# Tuning a nanobody against GlcG

The surface covered by this nanobody (VHH) is a small patch on GlcG, a protein from Gammaproteobacteria. It brings together two loop segments, distant in sequence, and the helices next to them. All structures and outcomes described here are computed, and none has been measured.

Target sequence: MSELTLEQANKLISKTLQTAREKEMPPIAVAVLDTGAHLKAFQREDGVSFMRVHIAQAKAWGALGMATDSSAIADRYAQDDLQRGFVNALNAMTGGQLIPLPGGVLVRNSDGLVIGAVGAAGGLSNEDEECVFAAIESLGLHR

Starting nanobody: DVQLQASGGGSVQAGGSLRLSCVASQNLDDFHRMGWYRQVPGSQRERVALIYNDYINYAGSVEGRFTISRDNAKNSIYLQMNNLKPEDSAVYYCRAKTSNTYWGQGTQVTVSS

A model of the two together, with the target as the first chain:
């Protein structure tokens, strides 16, 4: 399987939201992108700010574009002035489509191939990411 | 470890008010998630009110009647309970969460018809 199905994308979103409710997080937005970084599925909980719609998508988009989870992009951003400048330049080059914070996660099949990405935004960014991790694991997909 | 001291419970007639207080042993600035829960004997603890940074959430059964607030200068959170009903009778617990979860001692609220 080389791409997430719509059914898988919807289940990833549902589980991410369920985990966020179990963690008592604020409302979140969850986006699933395909390997071409096109939006496959999206949901937001009532009360989430409109900005988090964009942040969730950007976290997943950046993960696909950099071929790594957005938490690793955040680590690079925090590493030193050269890396911070690099990430800022990438963001400018791509038209503001990168958010270097946890919560964007690559989804892989059992062969290790990337089949899409999930992005979440609304709580603390590490907790956004934990919800996505739980969803991927619950479907038997891989990180 | 964080210690939480809940107080302000008591007995009140239906329609009355109570104010619960919860004092923390440490500065609350680092606690992103705080709240009040309640439990009747034989049931699970249920969420009453939650603060997560700037976000506040209430259980539907108390919305409009209860107000949670935080005063970081006093290391305290509060629950103002108005228009109390007999079904609000329970032990109320305050909770604070970082990487770990901390519970206060319960304070009994009893609302008589």

On the target, the patch includes the loop from Glu24 to Pro27, a second loop carrying Gly123 and Leu124, and the helical residues Lys23 and Glu127. Numbering is sequential along each chain and follows no antibody scheme.

Every mutation is in the nanobody. Each variant is built on and compared with the template, meaning the best design so far. The first template is the starting nanobody, whose placement on GlcG is uncertain.

## Variant 1

Q: What happens when H32Y in CDR1 is combined with Y52L in CDR2?

A: The pair is predicted to be damaging, so the template stays. One site gains a phenol ring while the other loses one. Neither design docks reliably, so contacts cannot explain the drop or assign it to either mutation.

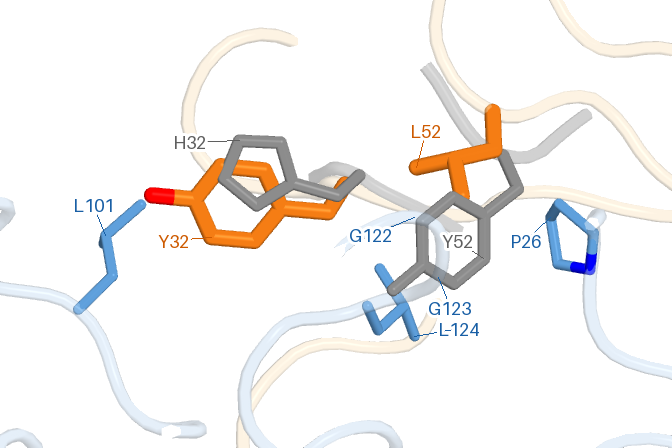
H32Y and Y52L with target Pro26, Leu101 and Gly122 to Leu124, showing old side chains in gray, new ones in orange and target residues in blue. Throughout, dashed lines are the polar contacts of just the one model drawn; the text goes by what most predictions agree on, which may be fewer bonds.

## Variant 2

Q: How does Y52F, which removes just a hydroxyl from CDR2, compare?

A: It scores below the template and is dropped. Phenylalanine keeps the ring but cannot form tyrosine's side-chain hydrogen bonds. The hydroxyl may therefore matter, although both placements are too uncertain to reveal a partner.

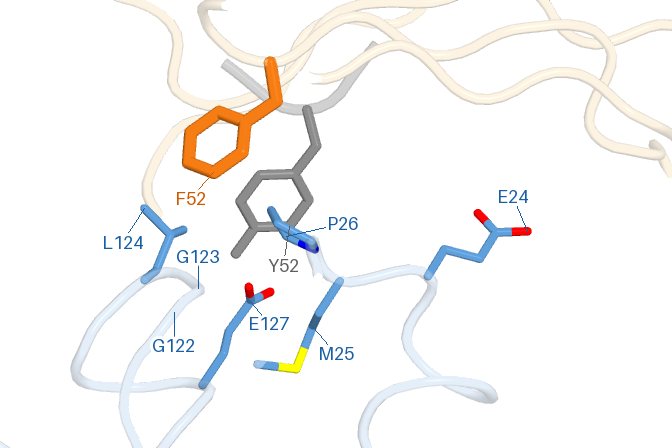
Y52F with target Glu24 to Pro26, Gly122 to Leu124 and Glu127.

## Variant 3

Q: What is the effect of Y55I in CDR2?

A: Predicted affinity decreases, and Tyr55 stays. A flat aromatic ring gives way to a shorter, branched side chain. With no dependable binding position before or after, the structural cause remains open.

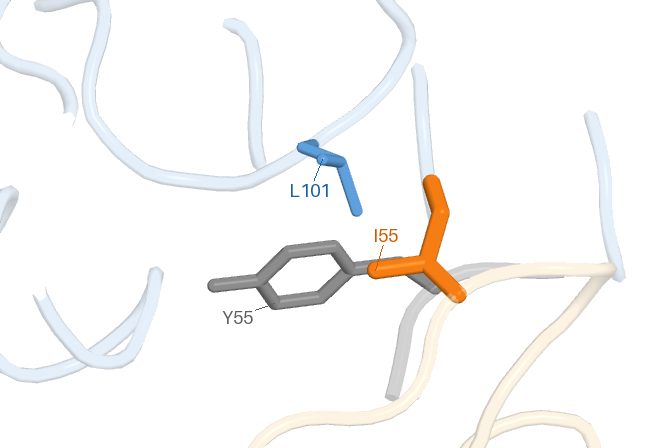
Y55I with target Leu101.

## Variant 4

Q: What does N53V, also in CDR2, do?

A: The modelled interface improves, and this variant becomes the template. The nanobody now takes up a well-defined position, with Val53 resting against target Leu124. Replacing a polar amide with a small hydrocarbon plausibly gives that leucine a more compatible neighbor and helps the loop settle.

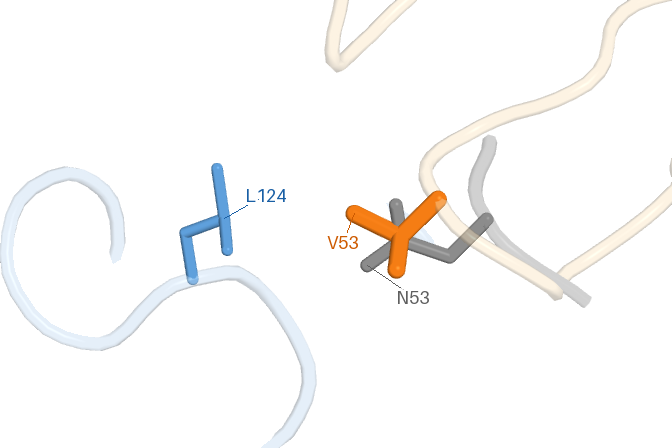
N53V with target Leu124.

## Variant 5

Q: With Val53 in place, how does Y55I fare?

A: It scores far below the template and is discarded. The template's Tyr55 lies against target Pro26 and Pro27, whereas the Ile55 variant cannot be placed reliably. Aromatic faces stack well on proline rings, and isoleucine probably lacks the breadth and reach to cover this pair.

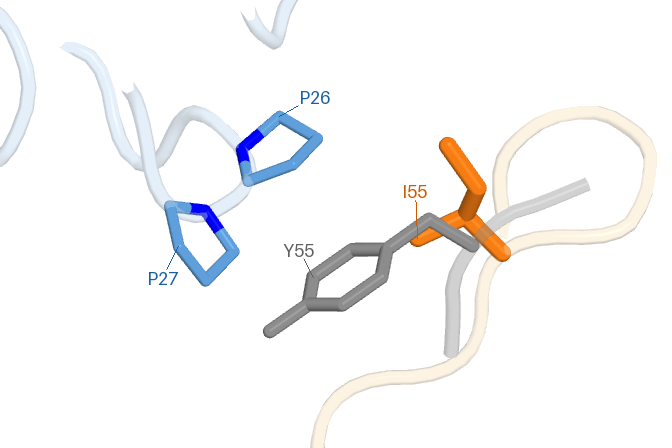
Y55I with target Pro26 and Pro27.

## Variant 6

Q: What follows from Y55W at the same CDR2 position?

A: Tryptophan is predicted to be advantageous, and the template now carries Val53 and Trp55. The new side chain keeps tyrosine's contacts with target Pro26 and Pro27 and adds Met25. Its larger double ring likely buries more of this nonpolar stretch.

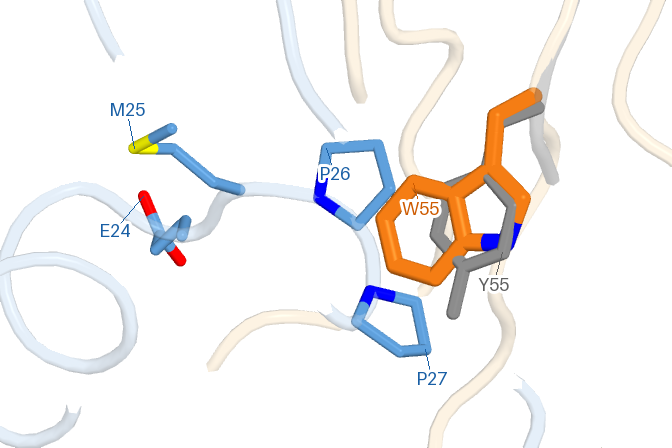
Y55W with target Glu24 to Pro27.

## Variant 7

Q: How do Y52R and W55Y perform together in CDR2?

A: Predicted affinity decreases sharply, so the template is unchanged. Its Tyr52 touches target Met25, Pro26, Gly123, Leu124 and Glu127, and hydrogen-bonds to Glu127 and the Leu124 backbone. Its Trp55 covers Met25 to Pro27. The variant has no trustworthy docking position.

Variant 4 docks with Tyr55 and differs from this one only at position 52, which points to Arg52 as the cause of the lost placement. Arginine could in principle pair with Glu127, but it seems a poor substitute for a ring among these largely nonpolar neighbors.

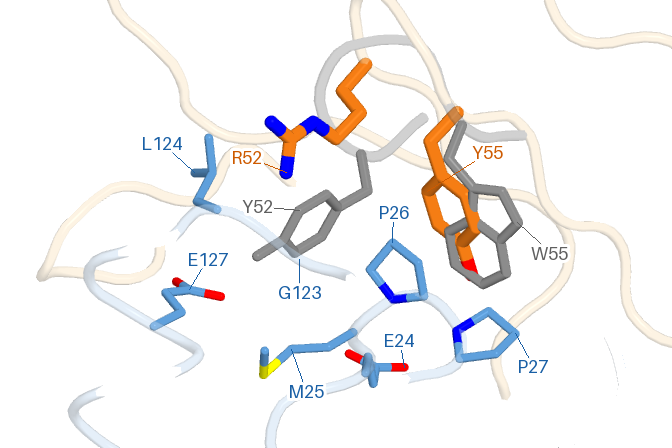
Y52R and W55Y with target Glu24 to Pro27, Gly123, Leu124 and Glu127.

## Variant 8

Q: What comes of R33Y in CDR1?

A: The modelled interface deteriorates greatly, and Arg33 is retained. Arginine forms a salt bridge with target Glu127 and a hydrogen bond to the Lys23 backbone. Tyr33 instead bonds to the Glu24 backbone and touches Pro26 and Leu124.

The nanobody also shifts, separating its His32 from target Leu124, its Tyr37 from packing against Glu24, and its Tyr52 from Met25. Arginine's charged link apparently holds an alignment that the new contacts cannot replace.

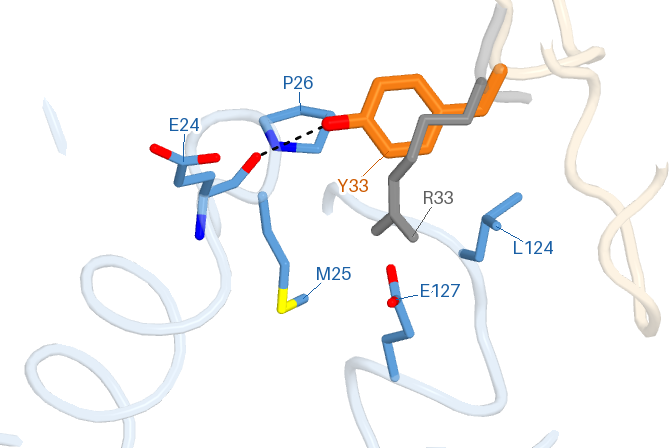
R33Y with target Glu24 to Pro26, Leu124 and Glu127.

## Variant 9

Q: What is the result of R33K in CDR1 with L50D in CDR2?

A: This combination is predicted to be severely damaging and is set aside. In the template, Arg33 links target Lys23 and Glu127, while Leu50 only grazes target Glu24. The variant's placement is unresolved.

Lysine keeps the charge but lacks arginine's broad hydrogen-bonding head, and Asp50 could repel Glu24. Either mutation, or both, may be responsible.

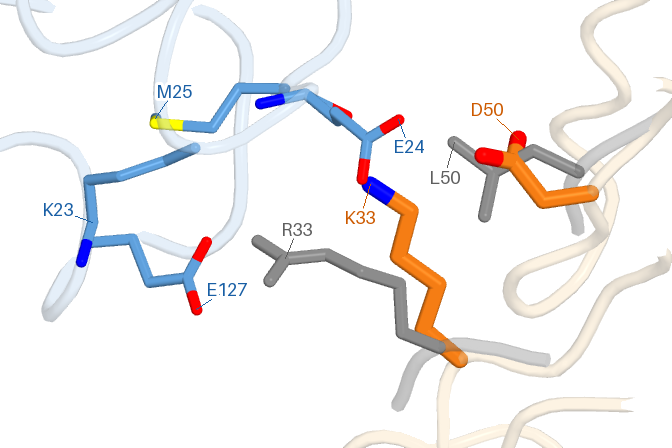
R33K and L50D with target Lys23 to Met25 and Glu127.

## Variant 10

Q: How does the nanobody respond to Y52I in CDR2?

A: It scores far below the template, which keeps Tyr52. Where tyrosine spans both target loops and reaches Glu127, isoleucine yields no credible docked arrangement. Hydrophobicity alone seems insufficient without the ring's reach and the hydroxyl's hydrogen bonding.

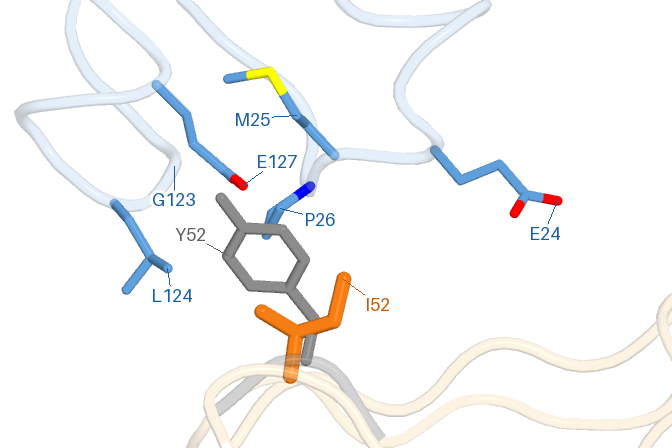
Y52I with target Glu24 to Pro26, Gly123, Leu124 and Glu127.

## Variant 11

Q: What about Y52S, which puts a hydroxyl on a much shorter side chain?

A: Predicted affinity decreases steeply, and the mutation is not kept. Tyrosine's extensive contacts shrink to a faint touch between Ser52 and target Pro26. Binder Arg33 gains a hydrogen bond to the target's Glu24 backbone and contact with Met25. However, framework Arg47 loses its salt bridge to Glu24, and Val53 leaves Leu124. Serine is probably too short to fill the space or deliver its hydroxyl to tyrosine's partners.

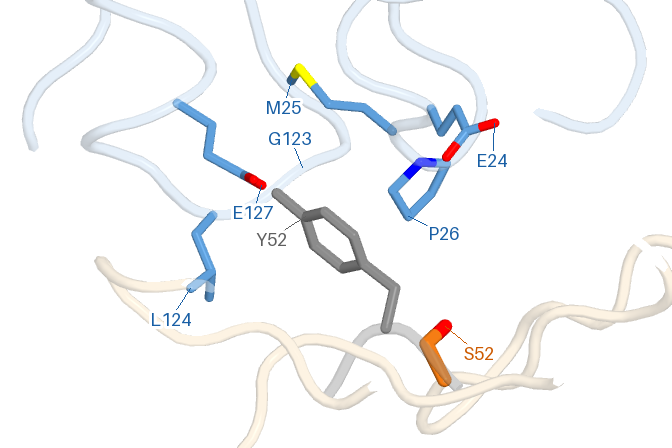
Y52S with target Glu24 to Pro26, Gly123, Leu124 and Glu127.

## Variant 12

Q: What do W55L in CDR2 and R95L in CDR3 do together?

A: The modelled interface deteriorates badly, so neither is adopted. The template's Trp55 covers target Met25 to Pro27, and its Arg95 forms a salt bridge with target Glu24. With two leucines, the nanobody finds no convincing position. Losing the aromatic face and losing the charge are both plausible causes, and this variant cannot separate them.

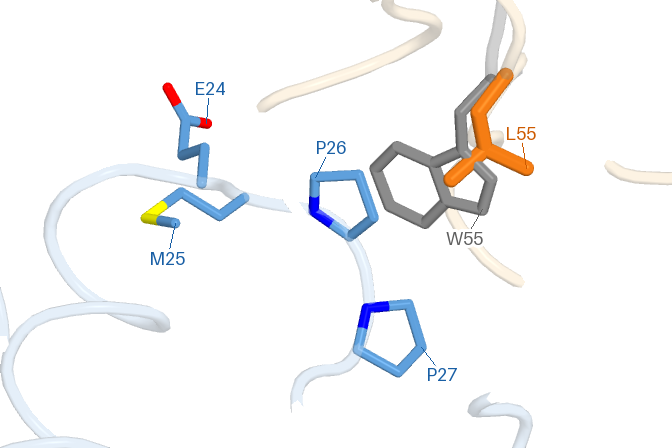
W55L with target Glu24 to Pro27.

## Variant 13

Q: How does R33M in CDR1 turn out?

A: Methionine is predicted to be strongly damaging, leaving the template as it is. Met33 leans on target Pro26 and Leu124, giving up arginine's bonds to Glu127 and the Lys23 backbone. The nanobody moves, and its His32, Tyr37 and Tyr52 lose the same packing contacts as in variant 8. Two quite different neutral side chains thus behave alike, suggesting that this position needs arginine's charged tip.

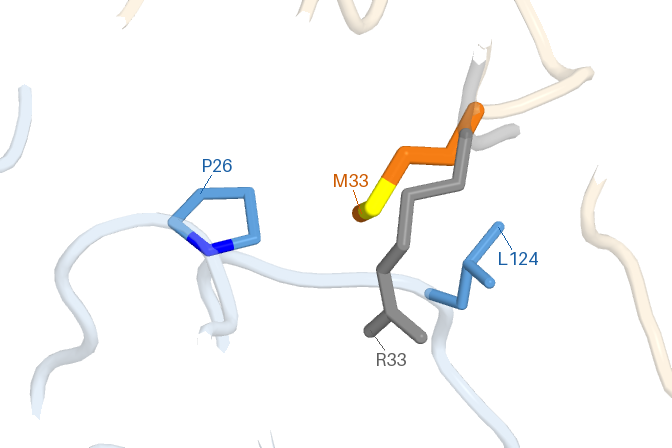
R33M with target Pro26 and Leu124.

## Variant 14

Q: What happens with the neighboring CDR2 mutations Y52W and V53T?

A: The variant scores far below the template and goes no further. Tyr52 bridges the target loops and Val53 meets target Leu124, but their replacements leave the docking uncertain. Tryptophan may be too bulky and lacks the hydroxyl, while threonine puts a polar group where valine has a methyl. Their separate effects are unknown.

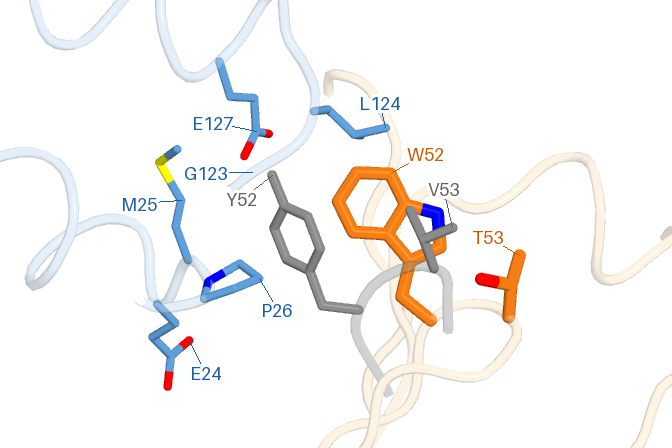
Y52W and V53T with target Glu24 to Pro26, Gly123, Leu124 and Glu127.

## Variant 15

Q: Where does Y52Q in CDR2 leave the design?

A: Predicted affinity decreases, and Tyr52 remains. Of tyrosine's target partners, Gln52 keeps only Pro26, and both hydrogen bonds disappear. Binder Arg33 picks up target Met25, but Tyr37 stops packing against Glu24 and Val53 parts from Leu124. The penalty is smaller than with serine or isoleucine, perhaps because a longer, neutral side chain partly fills the space.

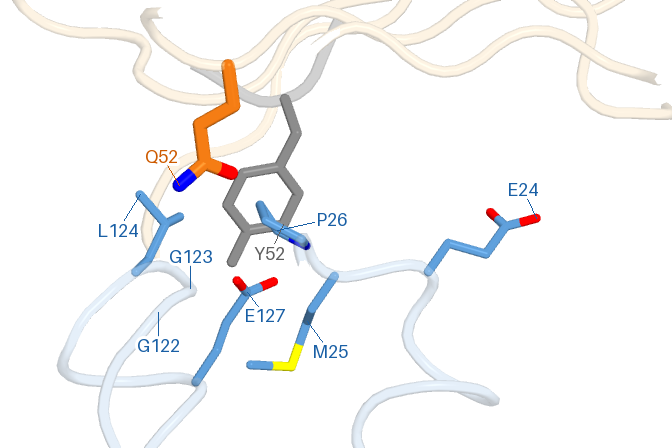
Y52Q with target Glu24 to Pro26, Gly122 to Leu124 and Glu127.

## Variant 16

Q: And how does Y52E compare with the template?

A: Glutamate is predicted to be highly damaging and is rejected. Tyrosine's contacts with both loops and Glu127 give way to an ill-defined placement. Glutamate is about the size of glutamine, so its heavier penalty likely reflects a negative charge near target Glu127.

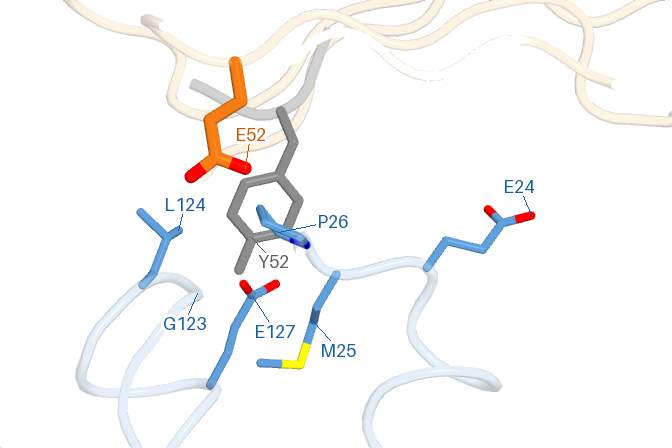
Y52E with target Glu24 to Pro26, Gly123, Leu124 and Glu127.

## Variant 17

Q: What is the effect of H32T in CDR1 with V53L in CDR2?

A: The modelled interface deteriorates, and the template stands. His32 and Val53 both lie against target Leu124. Thr32 has no lasting contact, and Leu53 merely brushes the target's Arg52.

Binder Lys97 now meets target Leu124 and Glu127, and Arg47 gains packing against Glu24. Meanwhile Tyr37 loses its packing there, and Tyr52 loses both Met25 and its hydrogen bond to the Leu124 backbone. The fit around Leu124 appears sensitive to shape, though neither mutation is tested alone.

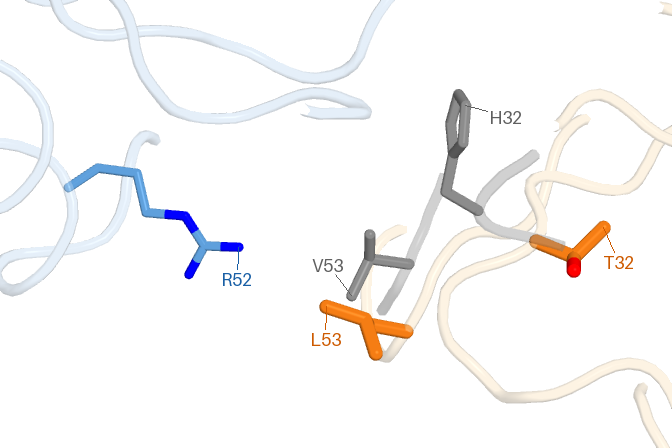
H32T and V53L with target Arg52.

## Variant 18

Q: What results from M34L in CDR1 with T98D in CDR3?

A: Predicted affinity increases, and both mutations join the template. Neither position touches the target consistently before or after, so direct contacts do not explain the gain. Leu34 might alter the nanobody's internal packing, and Asp98 its loop shape or charge, but neither can be credited individually.

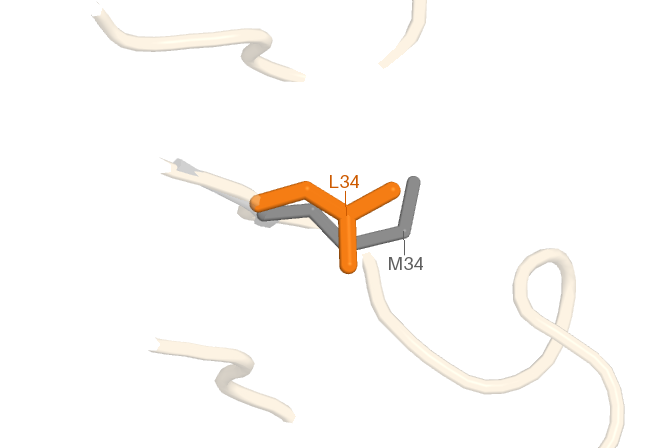
M34L, with no target residue close enough to be drawn.

## What this target wants from a binder

The best design is variant 18, carrying M34L, N53V, Y55W and T98D. It scores far above the starting nanobody, and its interface is predicted with confidence.

Final nanobody: DVQLQASGGGSVQAGGSLRLSCVASQNLDDFHRLGWYRQVPGSQRERVALIYVDWINYAGSVEGRFTISRDNAKNSIYLQMNNLKPEDSAVYYCRAKDSNTYWGQGTQVTVSS

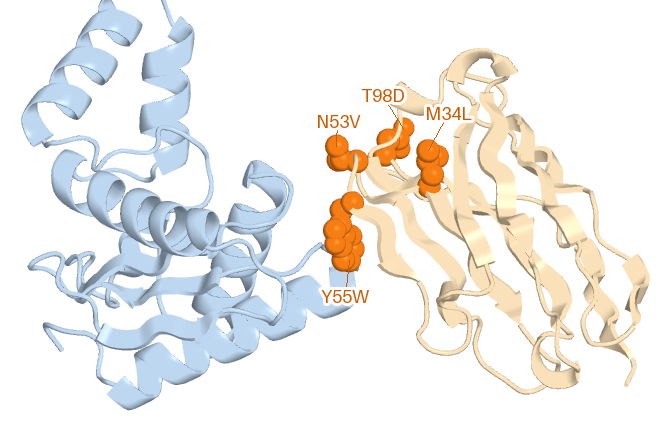
The whole final complex, with GlcG in pale blue, the nanobody in pale orange and side chains that differ from the start as orange spheres.

The predictions favor a CDR2 that covers the target's nonpolar loop residues. Position 52 prefers tyrosine over every alternative tried, probably because it both packs across the two loops and hydrogen-bonds to Glu127 and the Leu124 backbone. Position 55 favors a broad aromatic face over Met25, Pro26 and Pro27, with tryptophan ahead of tyrosine. Position 53 is suited by a compact, nonpolar valine, which joins His32 against target Leu124.

They also favor positive charge facing the target's glutamates. Binder Arg33 pairs with Glu127 and bonds to the Lys23 backbone. Arg47 and Arg95 form salt bridges with Glu24, which Tyr37 hydrogen-bonds to and both Tyr37 and Leu50 pack against, although none of those four positions is tested alone.

On these predictions, the changes to avoid are replacing Tyr52, neutralizing position 33, putting an aliphatic side chain at position 55 and bringing negative charge close to the target's glutamates.